# Tuning a helical minibinder against a Thermotoga DUF234 protein

Our target is a DUF234 domain-containing protein from Thermotoga, or possibly one domain of it.

Target sequence: MYVCKHCGSAMNKDVEIDIVGIKGNTLYVGECKWSNKKIDVRVLDRLRSKVPYLLKDLQVDNLSVVYYLFSRSGFDGLKETEEVKLVELKDLFR

The site runs across several strands, their neighboring loops and a helix near the end of the chain. Against it we have an 84-residue minibinder.

Starting design: QSLAEFLRRAMLNTLARDLLRSYGPGAFDEAYELIIDAYFEKTGIRVSKSEVEAAVDERLRKLGKTKEEMGLAKVMLAIIEYLN

Structure prediction before any mutation:
């Protein structure tokens, strides 16, 4: 099951995640930044902070979470791990 | 569809939305320039915008579709597929 975009449903909170998908036991969440600024750990931390609200909204638990960050202008101080994936537009080419 | 295909389409949908908000009808021209620049960054090869436009327009004609009917995200995907 895949979900393109999600707004959180808490009455006093507005949680928006650009990309949401579930496959098997893994939740994929993504954030796109189209600005000339490089993505840093603050963007990742903000995306991480949204996941508890997303899980409550979906009424699921016990998922592994993988974070995708999509940048126009690159990354500053971030490295890929098994749980954090860093993608630029040029990565769509062979 | 595979996970990789889903993520690619989702990312392009998000980018297309942002381009349309920023440029309106001009978003198509901006998309060509952006993708051609990304291709140059990856490969060192500078392709002409007019060459890529002609190739994509030919593909749309064979499908019987205008770029407006396809939408920006699918046009962007067609650009990437041509360059790959």
């Amino acid at each position: 099951m895949y979900v393109c975009k999600h707004c959180g449903s808490a009455m006093n909170k507005d949680v928006e995640i650009d990309i949401v998908g579930i496959k098997g036991n893994t939740l994929y969440v993504g954030e796109c930044k189209w600005s000339n600024k490089k993505i840093d750990v603050r963007v990742l931390d903000r995306l991480r902070s949204k996941v508890p609200y997303l899980l409550k909204d979906l009424q699921v638990d016990n998922l592994s979470v993988v974070y995708y960050l999509f940048s126009r202008s690159g990354f500053d101080g971030l490295k890929e791990t098994e749980e954090v994936k860093l993608v630029e537009l040029k990565d769509l080419f062979r | 569809q595979s996970l990789a295909e889903f993520l690619r389409r989702a990312m392009l949908n998000t980018l297309a939305r942002d381009l349309l908000r920023s440029y309106g009808p001009g978003a198509f021209d901006e998309a060509y320039e952006l993708i051609i620049d990304a291709y140059f960054e990856k490969t060192g090869i500078r392709v002409s915008k007019s060459e890529v436009e002609a190739a994509v327009d030919e593909r749309l004609r064979k499908l019987g579709k205008t770029k407006e009917e396809m939408g920006l995200a699918k046009v962007m995907l067609a650009i990437i597929e041509y360059l790959n």

Every structure and binding effect here is a computer prediction, and none has been measured.

The binder's first helix lies along the target's Tyr2, Ile19, Tyr68, Phe70 and Trp34. Its second and fourth helices gather around the target's Leu89, Leu92 and Phe93. Each mutant is built on the best design so far, which we'll call the incumbent, and is compared with it. Swaps always refer to binder residues.

## 1. Phe6 to Ile, Arg17 to Gly, Leu83 to Thr

As far as predicted binding goes, these three swaps are highly detrimental. In the incumbent, Phe6 rests against the target's Tyr2, Ile19 and Gly21, Arg17 forms a salt bridge with its Asp18, and Leu83 meets its Phe93. The mutant cannot be placed reliably, so its contacts are unknown. Losing a ring, a charge pair and a hydrophobic contact could each hurt, as could putting glycine in a helix.

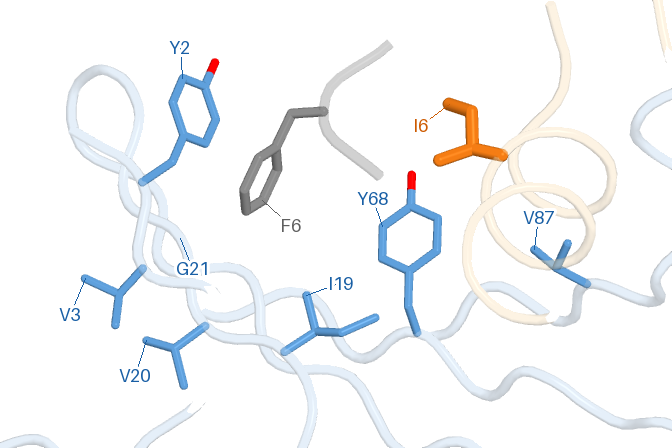
Phe6 to Ile, laid onto the earlier pose near target Tyr2, Ile19 and Gly21, with the old side chain gray, the new one orange and target residues blue. Dashes in these pictures mark polar contacts in a single prediction; some don't hold up in repeat predictions, and the text doesn't count them.

## 2. Gln1 to Asn, Leu15 to Ile, Leu19 to Trp

Grafting these swaps onto the incumbent greatly loosens its predicted grip. Both leucines lean on the target's Trp34. Ile15 still does, but Trp19 only grazes that ring and the target's Arg72, and the binder's Asp18 loses the ring too. Position 1 gives up a faint touch on target Tyr2. Tryptophan may be too bulky here, though we cannot separate the swaps.

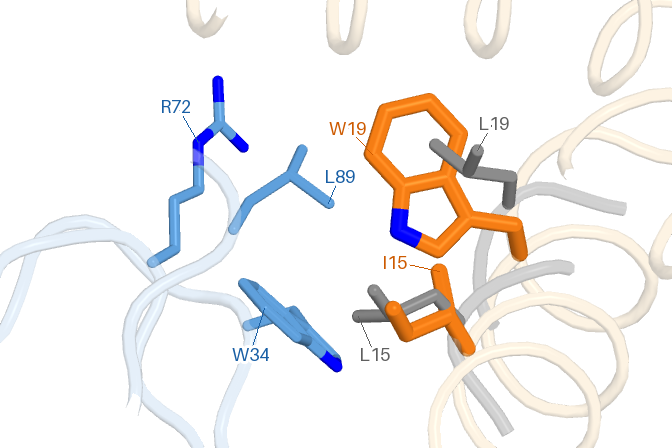
Leu15 to Ile and Leu19 to Trp, beside target Trp34, Arg72 and Leu89.

## 3. Leu7 to Ser, Tyr39 to Trp

Assuming the binder acquires this pair, we expect a much less stable complex. Leu7 sits against the target's Tyr68, which serine hardly reaches, while Trp39 keeps the contact with target Phe93. The binder's Glu30 gains a salt bridge to target Arg72, but its Asn84 loses a hydrogen bond to the backbone of target Leu92. A small, polar serine plausibly leaves a hydrophobic space unfilled.

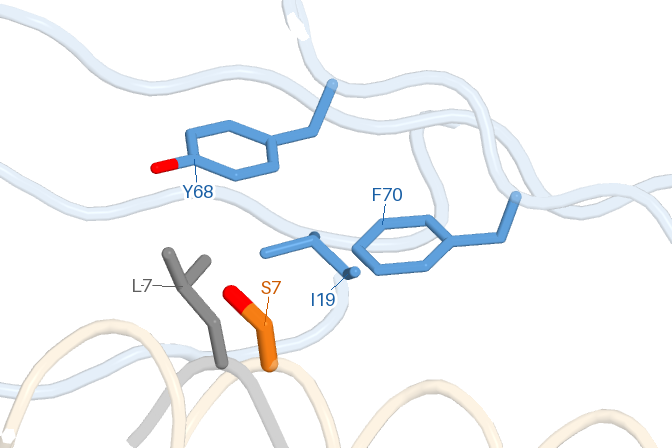
Leu7 to Ser, with target Ile19, Tyr68 and Phe70.

## 4. Phe6 to Leu, Ala10 to Arg, Glu41 to Thr

The prediction for this mutant is a binder likely looser than the incumbent. Leu6 leaves phenylalanine's partners for the target's Met1 and Val3. Arg10 keeps alanine's contact with target Ile19, reaches Val3 and Lys5, and hydrogen bonds to the backbone of target Asp18. Thr41 removes a like-charge encounter with target Glu88 and touches Lys90. Those apparent gains may not repay the loss of the ring at position 6.

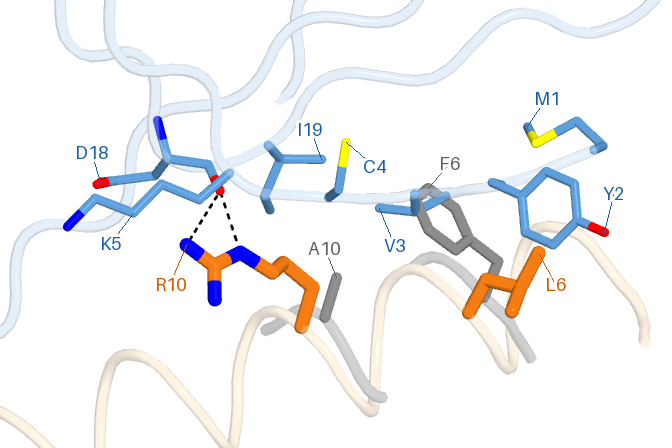
Phe6 to Leu and Ala10 to Arg, among target Met1, Val3, Lys5, Asp18 and Ile19.

## 5. Leu15 to Met, Ala38 to Tyr, Asn84 to Leu

With these swaps in place, modelled binding is far weaker than the incumbent's. Met15 stays on the target's Trp34. Tyr38 adds contact with target Phe93 and a hydrogen bond to the backbone of Lys90, but the binder's Leu34 and Ile35 lose target Leu89 and Phe93, which suggests crowding. Leu84 also gives up asparagine's hydrogen bonds to the target backbone at Leu92 and Arg94.

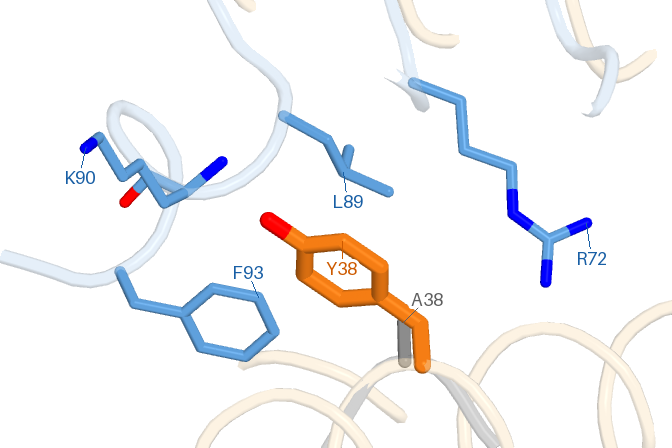
Ala38 to Tyr, with the old binder laid onto the new pose, near target Leu89, Lys90 and Phe93.

## 6. Arg8 to Glu

As far as binding the target goes, this swap is predicted to be neutral, so we keep the incumbent. Arginine and glutamate both lie against the target's Leu92, presumably through their carbon stems. The sign of the charge seems to matter little here.

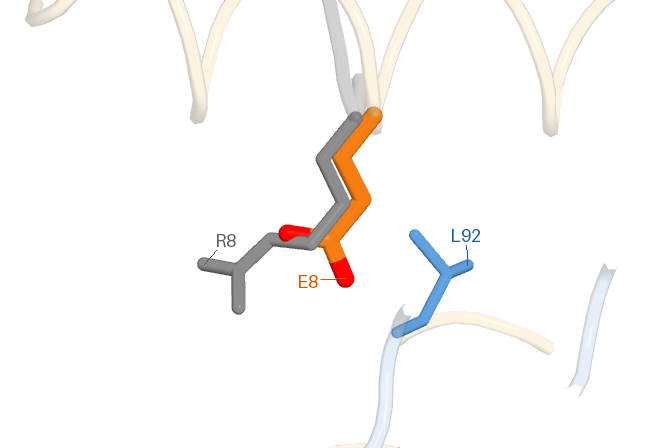
Arg8 to Glu, next to target Leu92.

## 7. Gln1 to Leu, Leu7 to Tyr

Grafting this pair onto the incumbent sharply loosens its computed hold. Position 1 loses its glancing contact with target Tyr2, and Tyr7 meets the target's Tyr68 just as leucine does. The contacts don't explain so large a drop, although a rigid ring with a hydroxyl may fit poorly in leucine's place.

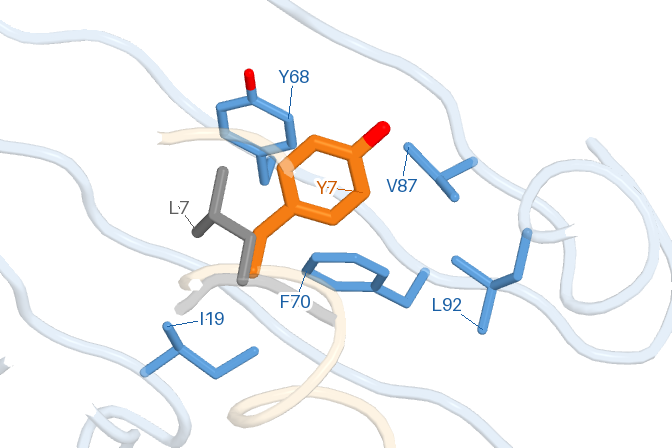
Leu7 to Tyr, among target Ile19, Tyr68, Phe70 and Leu92.

## 8. Leu15 to Asn, Leu19 to Met

If the binder takes on these swaps, the modelled complex is far less stable. Both positions still touch the target's Trp34, so the partners alone tell us little. One possibility is that asparagine's polar amide, which is costly to pull out of water, covers that ring less well than leucine.

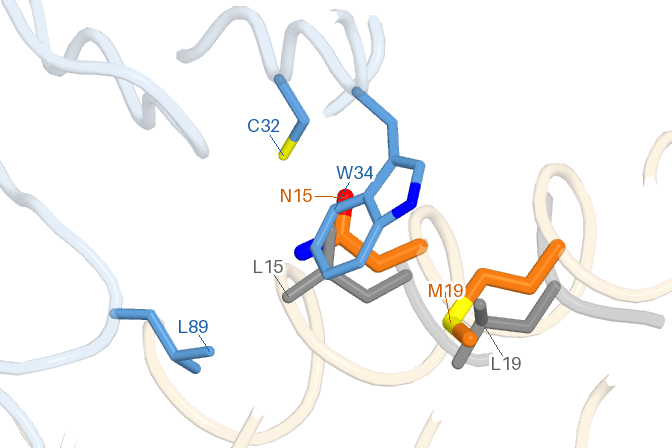
Leu15 to Asn and Leu19 to Met, near target Cys32, Trp34 and Leu89.

## 9. Asp18 to Asn, Tyr39 to His

With these two in place, predicted binding is stronger, and this mutant becomes the incumbent. Position 18 stays on the target's Trp34 and position 39 on its Phe93. A neutral amide may suit the tryptophan better than a charged carboxylate, and a smaller ring may settle more easily by the phenylalanine, but neither swap is tested alone. The binder's Glu30 also gains a salt bridge to target Arg72. We saw that bridge in mutant 3, so it cannot guarantee an improvement.

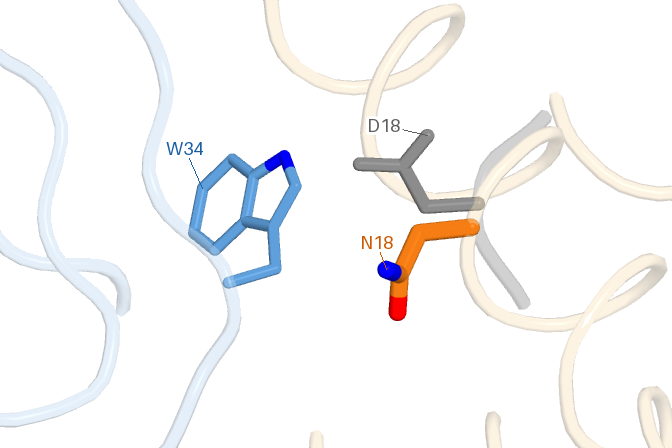
Asp18 to Asn, beside target Trp34.

## 10. Leu7 to Ile, Lys42 to Glu, Ile80 to Tyr

For predicted binding, this trio is very damaging. Ile7 keeps the target's Tyr68 but trades Phe70 for Tyr28. Glu42 loses lysine's contact with target Phe93, while position 80 retains its own. The whole binder shifts, and its Phe6 comes away from the target's Tyr2, Ile19 and Gly21. That displacement could account for the loss, whichever swap causes it.

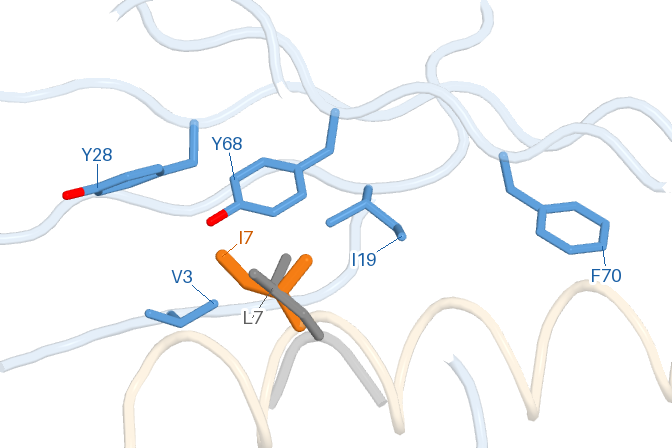
Leu7 to Ile, with target Tyr28, Tyr68 and Phe70.

## 11. Arg8 to Met

Grafting this single swap onto the incumbent improves its predicted grip, and we carry it forward. Arg8 by now only brushes the target's Leu92, whereas methionine settles against it. The binder's Phe6 picks up target Val20 and its Lys42 picks up target Lys90, although its Leu7 loses target Phe70.

This time one swap earns the credit. Since glutamate made no real difference here in the starting design, the benefit probably comes from giving Leu92 a hydrophobic partner, beyond simply removing a positive charge.

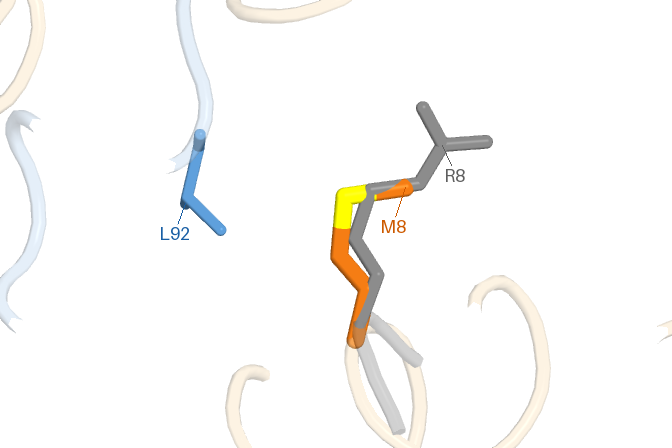
Arg8 to Met, next to target Leu92.

## 12. Ser2 to Arg, Leu7 to Tyr

Assuming the binder acquires both swaps, the complex is predicted to be much less stable. Position 2 loses a light touch on target Tyr2. Tyr7 moves from the target's Tyr68 to its Ile19 and Tyr28, and the binder's Phe6 loses target Ile19, Val20 and Gly21. The new ring appears to compete with its neighbor for the same surface.

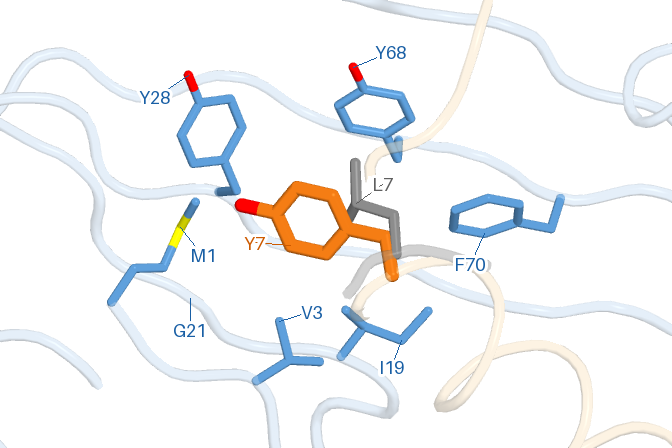
Leu7 to Tyr, among target Ile19, Gly21, Tyr28 and Tyr68.

## 13. Met11 to Arg, Asn13 to Val

Here the computed verdict is a binder likely far looser than the incumbent. Met11 nestles among the target's Cys32, Trp34, Phe70 and Leu92. Arginine keeps only Phe70 of these, reaching instead for target Leu89 and a hydrogen bond to the backbone of Glu88. The binder's Thr14 also loses its hydrogen bond to target Trp34. Val13 gives up only a marginal contact with target Cys4, so a charge in the hydrophobic center is the likelier cause.

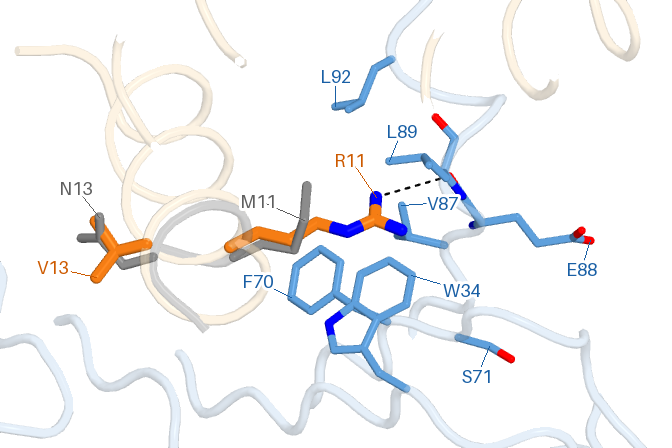
Met11 to Arg and Asn13 to Val, with target Trp34, Phe70, Glu88 and Leu92.

## 14. Leu15 to Tyr, His39 to Gly

With this pair in place, we expect much weaker binding. Tyr15 keeps the target's Trp34 and Leu89 and adds Cys32. Around that tryptophan, the binder's Leu19 and Leu34 gain contact, while its Met11 loses contact and its Thr14 loses the hydrogen bond. Gly39 scarcely reaches target Phe93, histidine's partner. Either the rearrangement or the missing side chain could be responsible.

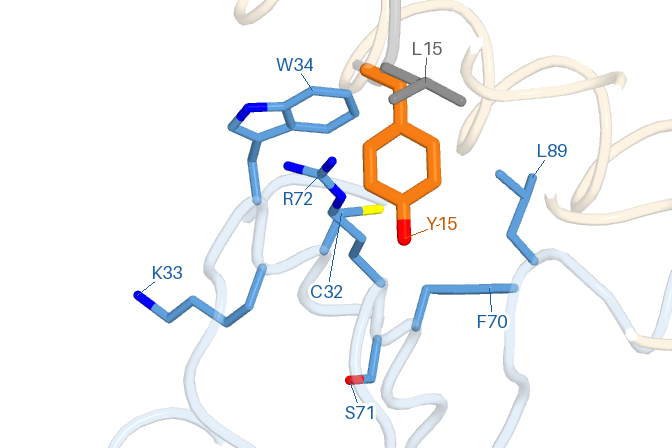
Leu15 to Tyr, near target Cys32, Trp34 and Leu89.

## 15. Leu3 to Ile, Leu20 to Glu, Ile35 to Leu

As far as modelled binding goes, this set is beneficial, and all three swaps enter the incumbent. Ile3 keeps the target's Tyr28 and adds Tyr2. Position 35 stays on target Phe93, which the binder's Ala38 now reaches too, though its Leu15 loses target Leu89. Position 20 has no lasting contact before or after. Reshaping two hydrophobic side chains at constant size may refine the fit, but we cannot apportion the credit.

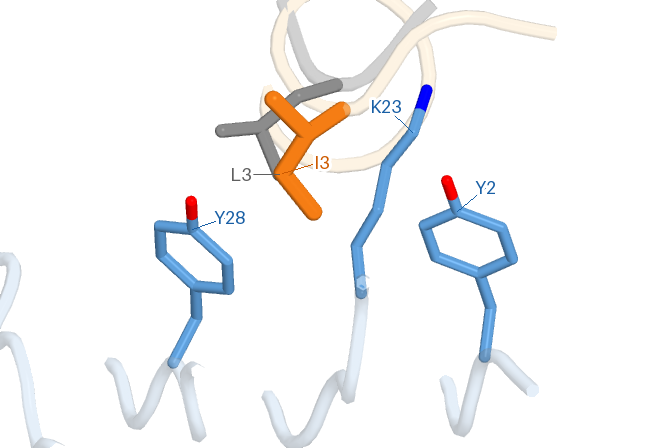
Leu3 to Ile, beside target Tyr2, Lys23 and Tyr28.

## 16. Ile3 to Val

Grafting valine onto the incumbent leaves its predicted grip about the same, so Ile3 stays. Valine keeps the target's Tyr28 and exchanges Tyr2 for Lys23. This end of the helix seems to tolerate a slightly smaller branched side chain.

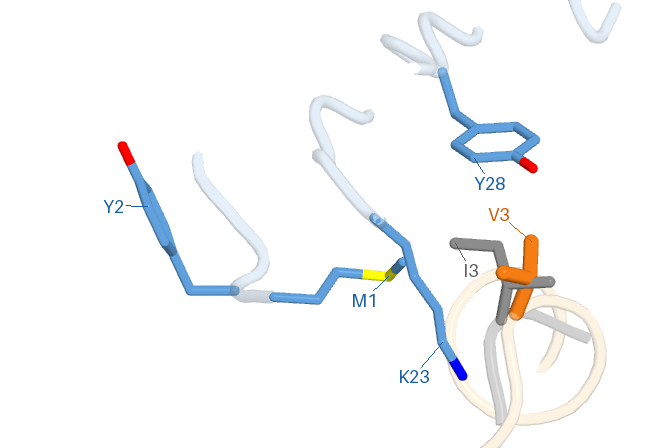
Ile3 to Val, with target Tyr2, Lys23 and Tyr28.

## 17. Leu7 to Tyr, Asn18 to Arg, Lys42 to Pro

Should the binder acquire these three, we expect a far less stable complex. In the incumbent, Leu7 meets the target's Tyr68, Asn18 its Trp34, and Lys42 its Lys90 and Phe93. The mutant's placement is too uncertain to give new contacts. Proline may disrupt the second helix, and every mutant carrying Tyr7 has fared badly, though always alongside other swaps.

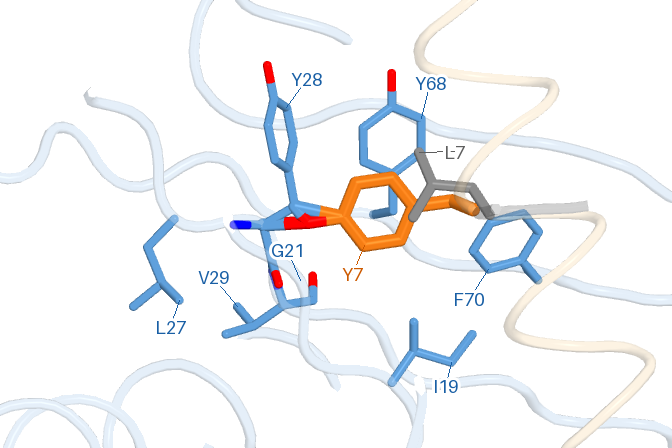
Leu7 to Tyr, with target Ile19, Tyr28, Tyr68 and Phe70.

## What this target wants

The best design overall is mutant 15, predicted to bind far better than the start. It carries Leu3 to Ile, Arg8 to Met, Asp18 to Asn, Leu20 to Glu, Ile35 to Leu and Tyr39 to His.

Final design: QSIAEFLMRAMLNTLARNLERSYGPGAFDEAYELLIDAHFEKTGIRVSKSEVEAAVDERLRKLGKTKEEMGLAKVMLAIIEYLN

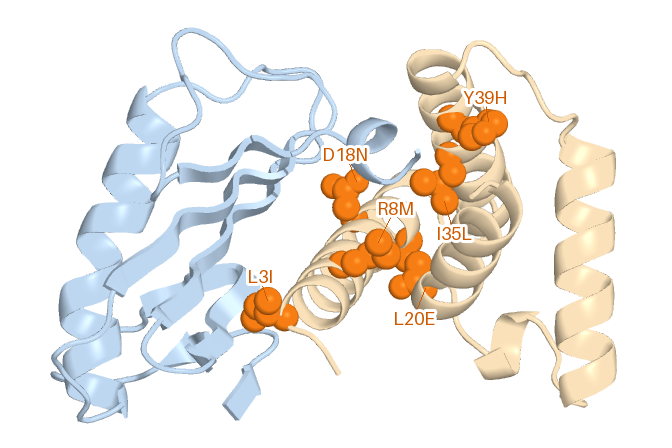
The final complex, with the target pale blue, the binder pale orange and side chains that differ from the start as orange spheres.

The predictions favor a hydrophobic face on the binder's first helix. That means isoleucine or valine at 3 against target Tyr28, phenylalanine at 6 over target Ile19 to Gly21, leucine at 7 on target Tyr68, and methionine at 11 by target Trp34 and Phe70. Methionine at 8 is the one improvement shown in isolation, although its contact with target Leu92 is not evident in the final model. Around the target's Trp34, they favor uncharged binder residues: a hydrogen-bonding Thr14, with Leu15 and Asn18.

At the other end, they favor surrounding the target's Phe93 with the binder's Leu35, a small Ala38, His39, Lys42, Ile80 and Leu83. The binder's Asn84 hydrogen bonds to the target backbone, while its Glu30 and Glu41 pair with target Arg72 and Lys90.

The warnings are less certain, because they come from combined swaps. The predictions argue against losing the ring at 6, replacing leucine at 7 or 15, putting charge at 11, adding bulk at 19 or 38, and placing glycine or proline in the interface helices. They favor keeping the hydrophobic center intact and making modest changes of shape and polarity around it.